# Side-chain swaps in a minibinder against a Streptomyces HEAT repeat protein

A glutamate stands near the start of one of the target's helices, offering both a charged tip for hydrogen bonds and a short hydrocarbon stem for packing. It belongs to a HEAT repeat domain-containing protein from Streptomyces, and the sequence used here may be a single domain of that protein.

Target sequence: MDRPDVVLAAFERGEPRVGEAVIGLALNHDDPAAVLPMVARALESADREIRRQGVIALAHVARLHRTVDRRCLELLRRCPRGNEADDDLWSFVPHRELPPWLWRHHLRERLVDRLRRPFD

The starting design was an 86-residue minibinder: MERELEEIARRFLRYDFDPEIFRKTLEILIKAYREDLSGEEVAEELREYLKSLGKGGSYFYPAFANYAGKEYEKVKRRLRRRERRR

Predicted complex (target, then binder):
């Protein structure tokens, strides 16, 4: 899957496997500006599995394109912390572009590691 | 070589963890590298394998096959350059 218009049509038809199409689009389409709106639609779905697939797709966009948009970040904030997109945004997108709530998550994880293990 | 090819197959695990598909994907990648196959040949072999499992009609598995073929070409070129420098 590498065509945003096909993914959009799948959303409009209410296809149960549309989240798979969003992941395929994230993996194969070269332009993150065309991909991120479809990721946002997956992240705002009423279907838990489609939201999960939106998180996976966002992680791929972060890794492959080193970018994200404001809408996807707003929607991701509503998801449980420690997901694949939390990790890949931190790993691949410049930290100055990431929101405070994601910074707080990763700094908390680093503090917990220090309290559990001494410095090496 | 095997670690770099394994990374390609591991991207699959984020969506659907099936150890048989993971092992077969890695097998295809390693064989392709040893036989100097192209990324398109990798993608075709993966599509045929996935079709044999009844998964050729999904959105994800054909897209993964295409992705794996493209990444294999990049990894192959990088590994071949590294091997020449030894």
């Amino acid at each position: 899957m590498d065509r945003p218009d096909v993914v959009l049509a799948a959303f409009e038809r209410g296809e149960p496997r549309v989240g798979e199409a969003v992941i395929g689009l994230a993996l194969n389409h070269d332009d993150p500006a065309a991909v991120l709106p479809m990721v946002a639609r997956a992240l705002e779905s009423a279907d838990r599995e489609i939201r999960r697939q939106g998180v996976i797709a966002l992680a791929h966009v972060a890794r492959l394109h080193r970018t994200v948009d404001r809408r996807c970040l707003e929607l991701l904030r509503r998801c449980p912390r420690g997901n694949e997109a939390d990790d890949d945004l931190w790993s691949f997108v410049p930290h100055r572009e990431l929101p405070p709530w994601l910074w707080r998550h990763h700094l908390r994880e680093r503090l917990v590691d220090r309290l559990r293990r001494p410095f090496d | 070589m095997e670690r770099e090819l394994e990374e390609i197959a591991r991207r699959f695990l984020r969506y659907d963890f099936d150890p048989e598909i993971f092992r077969k994907t890695l097998e295809i990648l390693i064989k392709a590298y040893r036989e100097d196959l192209s990324g398109e040949e990798v993608a075709e072999e993966l599509r045929e394998y996935l079709k044999s499992l009844g998964k050729g009609g999904s959105y994800f598995y054909p897209a993964f096959a295409n992705y794996a073929g493209k990444e294999y070409e990049k990894v192959k070129r990088r590994l071949r350059r590294r091997e020449r420098r030894r």

All structures and changes in binding described here were computed, and none was measured. Each variant made one swap in the running best, initially the starting design, and was compared with it.

## 1. A63->G

Binder A63 sat in helix 4. Its partners were unknown, because the starting design could not be placed reliably on the target. The A63->G variant was predicted to perform worse than the running best. Its placement was also uncertain, so contacts could not explain the loss, although glycine's flexibility may have weakened the helix.

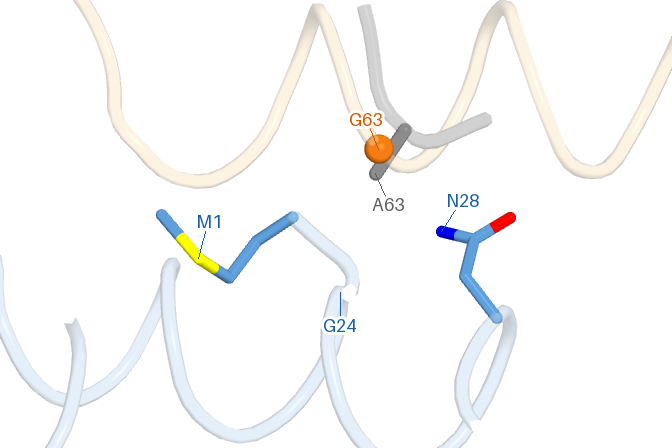
A63->G near target M1, G24 and N28, with the old side chain in gray, the new one in orange and target residues in blue. Only one of the repeated predictions is pictured each time, with dashes for its possible hydrogen bonds; the description keeps to bonds found in a majority of the models.

## 2. K70->Q

This swap replaced a positive charge in binder helix 4 with a neutral amide, at a position with no assignable partners. The computed consequence for complex formation was a loss. No dependable binding arrangement emerged, which left the cause open.

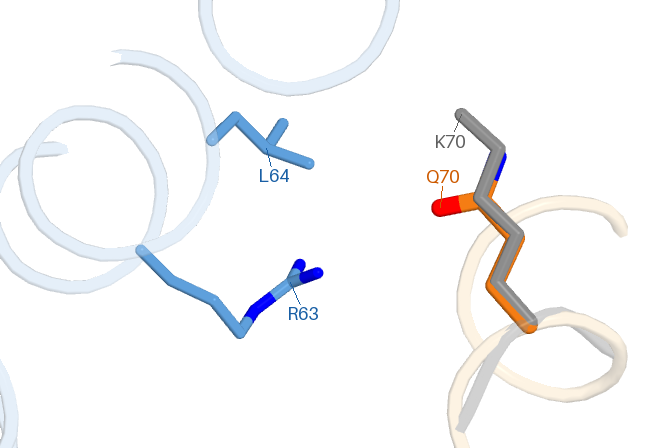
K70->Q with target R63 and L64, the old binder laid onto the new pose.

## 3. A63->H

Binder A63, its contacts still undefined, exchanged its methyl group for a larger, polar side chain. For this binder, A63->H was predicted to hinder binding, and the complex remained unresolved. Since glycine and histidine both fell short, the position may suit a residue that is small and also favours a helix.

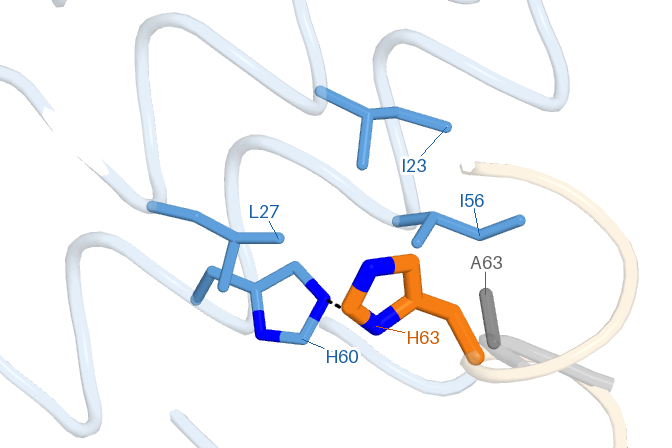
A63->H with target I23, L27, I56 and H60, the old binder laid onto the new pose.

## 4. Y59->P

Binder Y59 lay in the loop leading into helix 4 and had no established partners. The prediction placed Y59->P above the running best, and the swap was carried forward.

The binder now adopted a credible position, with P59 resting against target R17, E20 and A21. Proline restricts the backbone and presents a compact nonpolar ring, so it may have both steadied the entrance to the helix and fitted where tyrosine was too bulky.

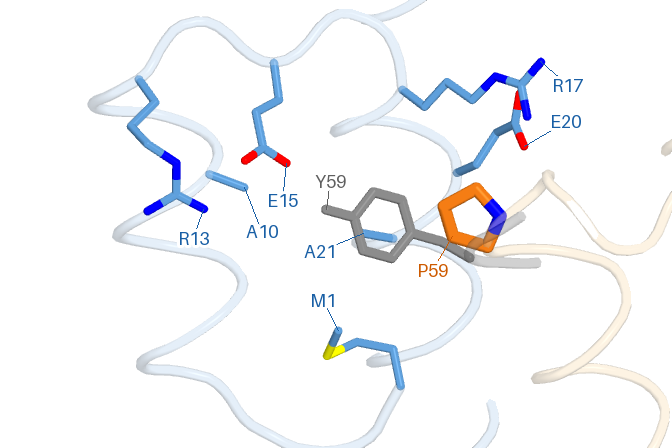
Y59->P with target M1, A10, R13, E15, R17, E20 and A21.

## 5. R14->E

In binder helix 1, R14 lay against target E84 and formed a salt bridge with target D88. Under R14->E, interaction with the target was expected to be strongly disfavoured. The variant had no reliable placement. Reversing the charge probably replaced attraction to this acidic patch with repulsion.

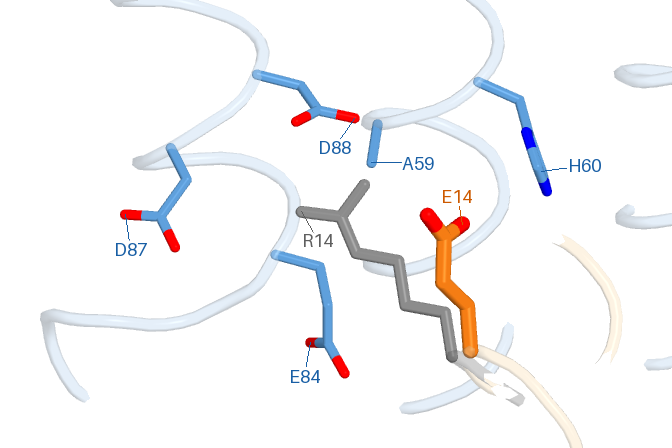
R14->E laid onto the earlier design's pose, with target A59, H60, E84, D87 and D88.

## 6. F22->Y

Binder F22, in helix 2, made no lasting contact with the target. Under F22->Y, predicted affinity moved downward. Tyrosine found no regular partner either, so the interface offered no explanation. The added hydroxyl may have been awkward within the binder's own fold.

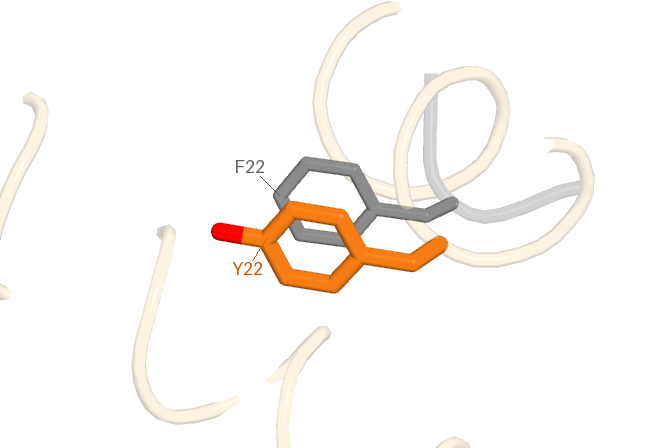
F22->Y, with no target residue close enough to be drawn.

## 7. F60->A

Binder F60, at the start of helix 4, pressed its ring against target E20 and I23. The F60->A variant performed far worse than the running best in the prediction, and its position on the target became uncertain. A methyl group was presumably too short to cover the isoleucine and the glutamate's stem as the ring had.

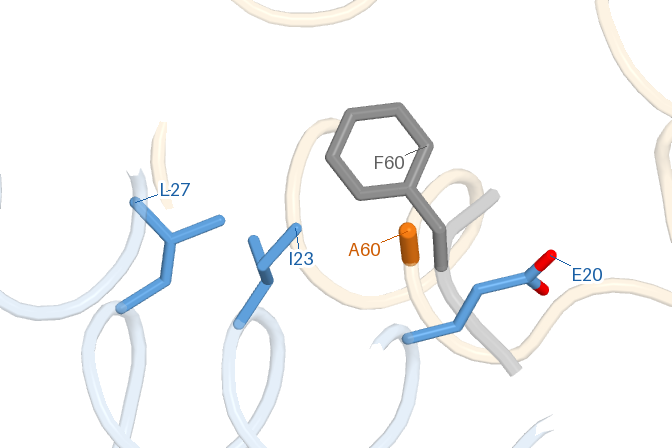
F60->A with target E20, I23 and L27.

## 8. Y15->D

Binder Y15, in helix 1, only grazed target R52 and I56. The modelled effect of Y15->D on complex formation was a large loss, and no trustworthy arrangement remained. Such light contacts did not explain the size of the drop. Aspartate is a poor helix former, however, and its charge may have been unwelcome near the target's acidic residues.

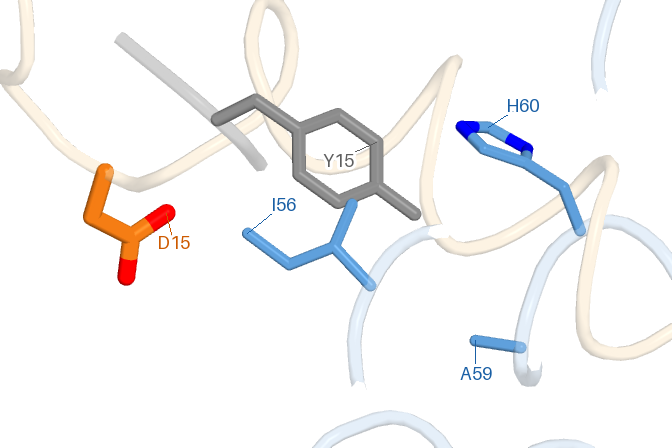
Y15->D laid onto the earlier design's pose, with target I56, A59 and H60.

## 9. F60->K

A flexible, positive side chain replaced the binder ring that covered target E20 and I23. F60->K was predicted to hinder binding severely, and the binder no longer docked convincingly. Lysine could in principle pair with the glutamate, but that possibility apparently did not make up for losing a broad nonpolar face.

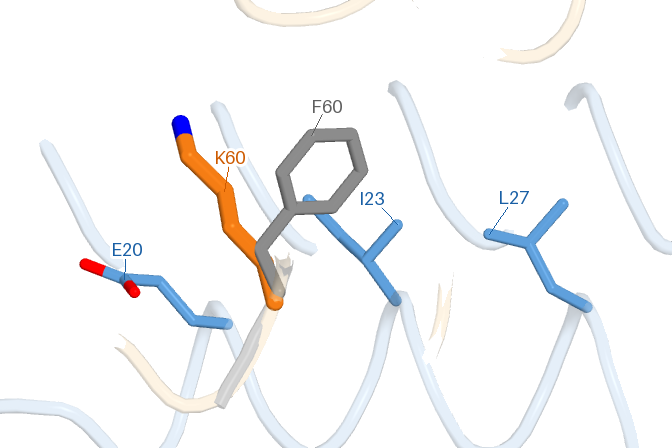
F60->K laid onto the earlier design's pose, with target E20, I23 and L27.

## 10. P59->W

Binder P59 nestled against target R17, E20 and A21. The calculation placed P59->W far below the running best, with no well-defined complex. Tryptophan thus resembled the original tyrosine: both are large aromatics without proline's backbone restraint, and either bulk or added flexibility could have been responsible.

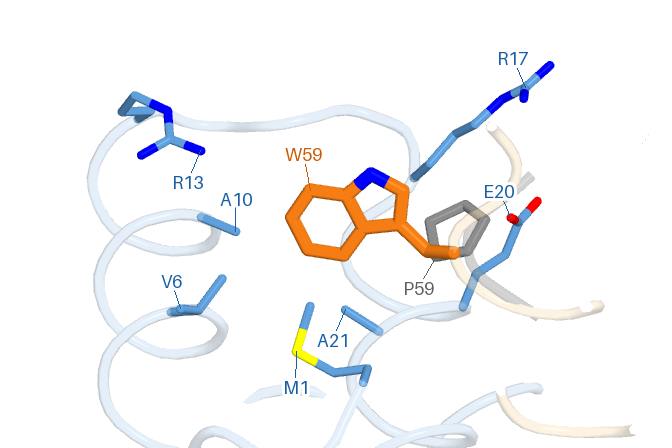
P59->W with target M1, V6, A10, R13, R17, E20 and A21.

## 11. L37->K

Binder L37 occupied a loop and had no persistent target partner. Under L37->K, interaction with the target was predicted to be favoured, and this variant became the running best.

K37 did not engage the target either, so direct contacts did not account for the gain. Lysine may have suited an exposed loop better than leucine, or its charge may have complemented the target's acidic patches from a distance.

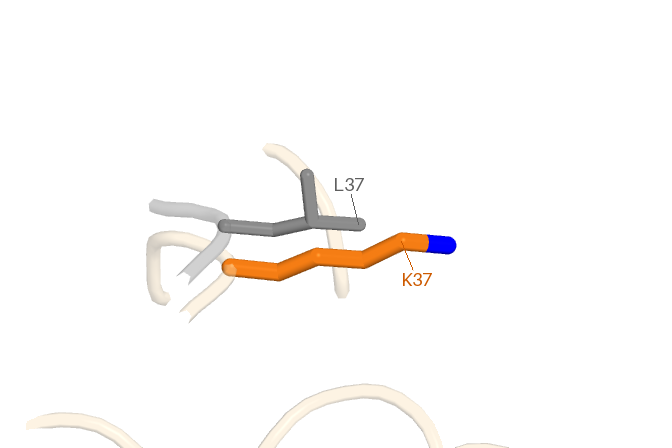
L37->K, with no target residue near enough to appear.

## 12. F60->P

In the new running best, binder F60 still leaned on target E20 and I23. Under F60->P, computed affinity moved sharply downward, and the binder could not be positioned with confidence. Proline probably lacked the reach of the aromatic ring, and it may also have distorted the backbone directly after binder P59.

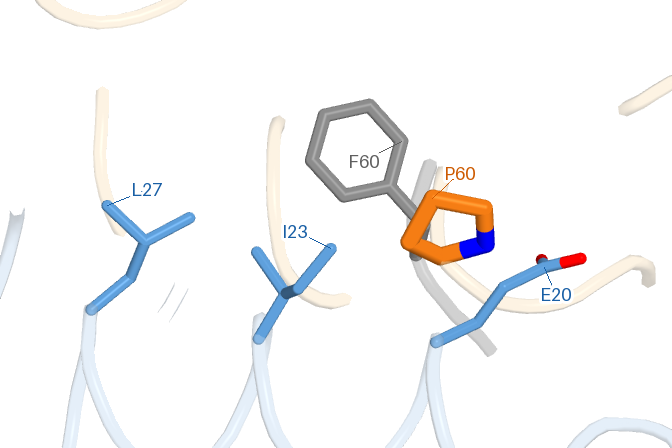
F60->P laid onto the earlier design's pose, with target E20, I23 and L27.

## 13. F60->Y

This swap added a hydroxyl to the binder ring that touched target E20 and I23. Against the target, the F60->Y variant was predicted to perform far worse than the running best.

Y60 kept both partners, and binder Y15 gained packing against target I56, but binder Y67 lost a backbone hydrogen bond to target N28. The hydroxyl may have been costly to bury, or it may have nudged helix 4 out of alignment. Even a conservative swap could preserve its local contacts while disturbing others farther along the helix.

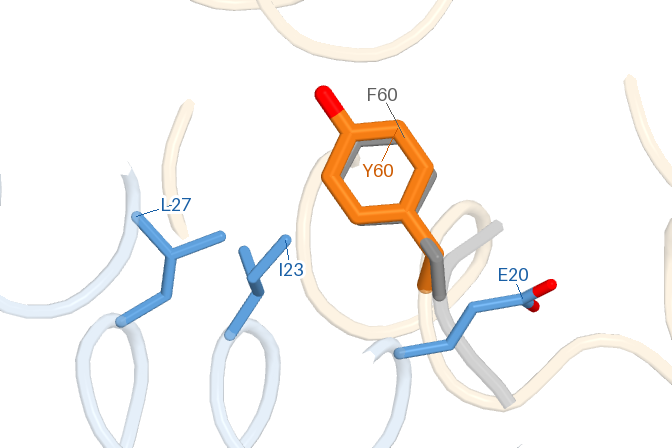
F60->Y with target E20, I23 and L27.

## 14. F12->P

Binder F12 sat in helix 1 without a consistent target contact. The predicted consequence of F12->P for complex formation was a gain, and the swap was kept.

P12 settled against target L27, and its neighbours gained contacts too. Binder R11 formed a salt bridge with target D88 and lay against target F92, while binder Y15 hydrogen-bonded to target Q53. Proline usually disrupts helices, but here a local bend or the removal of a bulky ring may have let helix 1 meet the target more closely.

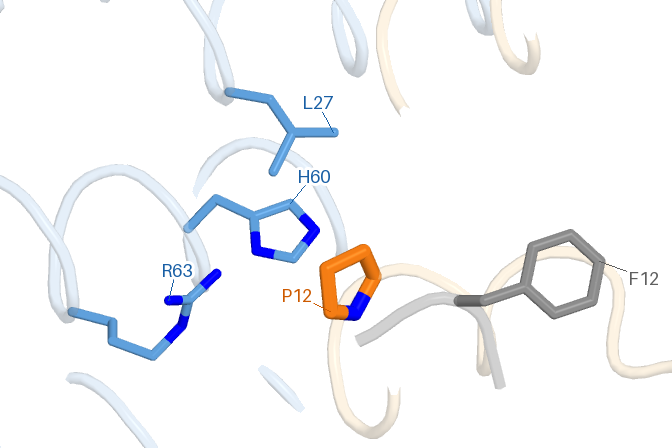
F12->P with target L27, H60 and R63.

## 15. L50->F

Binder L50, in helix 3, had no sustained contact with the target. The prediction placed L50->F about level with the running best, so leucine stayed. F50 likewise took no regular part in the interface, and the position seemed to tolerate either hydrophobic side chain.

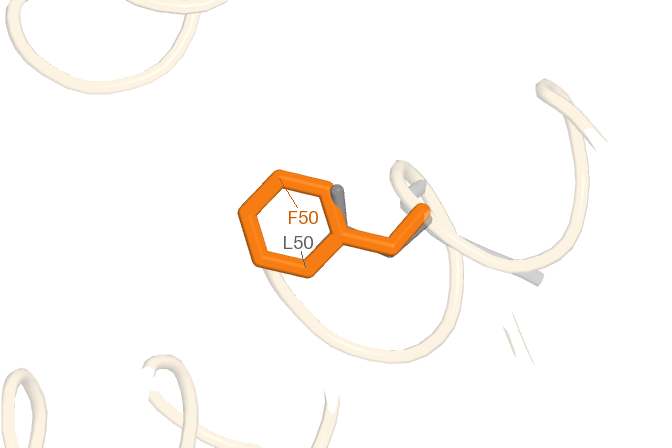
L50->F, with no target residue within drawing range.

## 16. Y15->E

Binder Y15 now lay against target E20, I23, Q53 and I56, with a hydrogen bond to that glutamine. Under Y15->E, interaction with the target was expected to be strongly disfavoured.

E15 retained only the contact with target I56, and binder R11 lost its packing against target F92. Glutamate probably could not replace the ring's broad surface, and it may have been repelled by target E20. The earlier loss with aspartate also suggested that this position was ill suited to an acid.

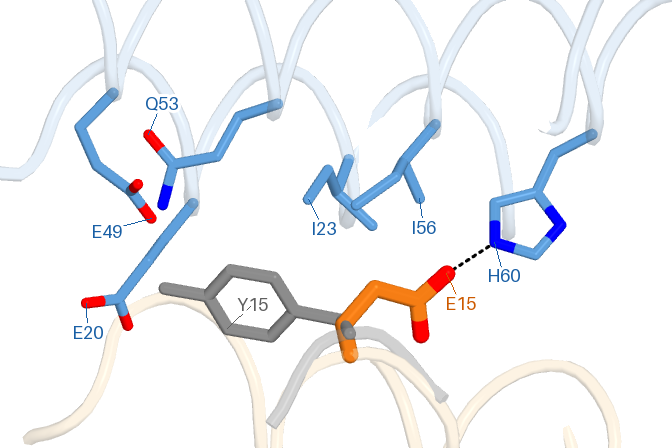
Y15->E with target E20, I23, E49, Q53, I56 and H60.

## The best design and what the target wants

The best design overall carried F12->P/L37->K/Y59->P. Its predicted binding was far better than that of the start, and its interface was modelled with confidence.

Final sequence: MERELEEIARRPLRYDFDPEIFRKTLEILIKAYREDKSGEEVAEELREYLKSLGKGGSPFYPAFANYAGKEYEKVKRRLRRRERRR

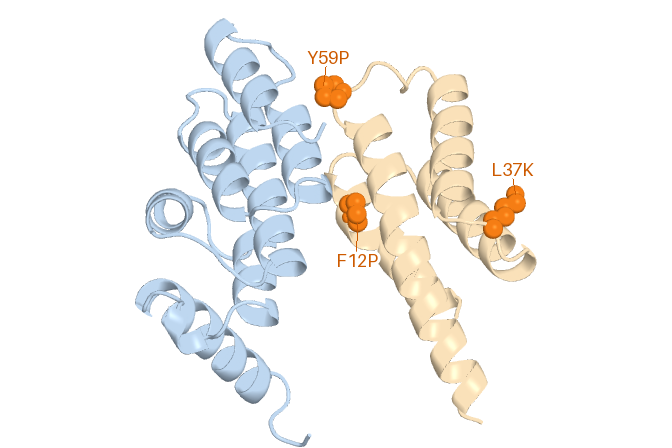
The whole final complex, with the target in pale blue, the binder in pale orange and the side chains changed by F12->P/L37->K/Y59->P as orange spheres.

The predictions favoured a binder that covered the target helix from E20 to N28 with closely fitting side chains. Binder S58 hydrogen-bonded to target E20, the compact P59 met target R17, E20 and A21, and F60 covered target E20 and I23. Farther along, the small binder A63 sat against target G24, while binder Y67 lay on target L27 and L64 and hydrogen-bonded to target R63. Target N28 made a hydrogen bond with binder N66 and backbone hydrogen bonds with binder A63 and Y67. Binder positions 58, 66 and 67 were never varied, so their preferences remained untested.

On binder helix 1, the predictions favoured proline over phenylalanine at position 12, beside target L27, and a tyrosine at 15 that combined packing with a hydrogen bond to target Q53. Positive charge appeared to suit target D88, which paired with binder R11 despite the like charge of target R63 nearby. Away from the interface, lysine was preferred to leucine at binder position 37.

The swaps to avoid, by these predictions, were acids at binder positions 14 and 15, large aromatics at 59, and every replacement tried for F60, even tyrosine. Smaller predicted losses also argued against glycine or histidine at 63, tyrosine at 22 and glutamine at 70.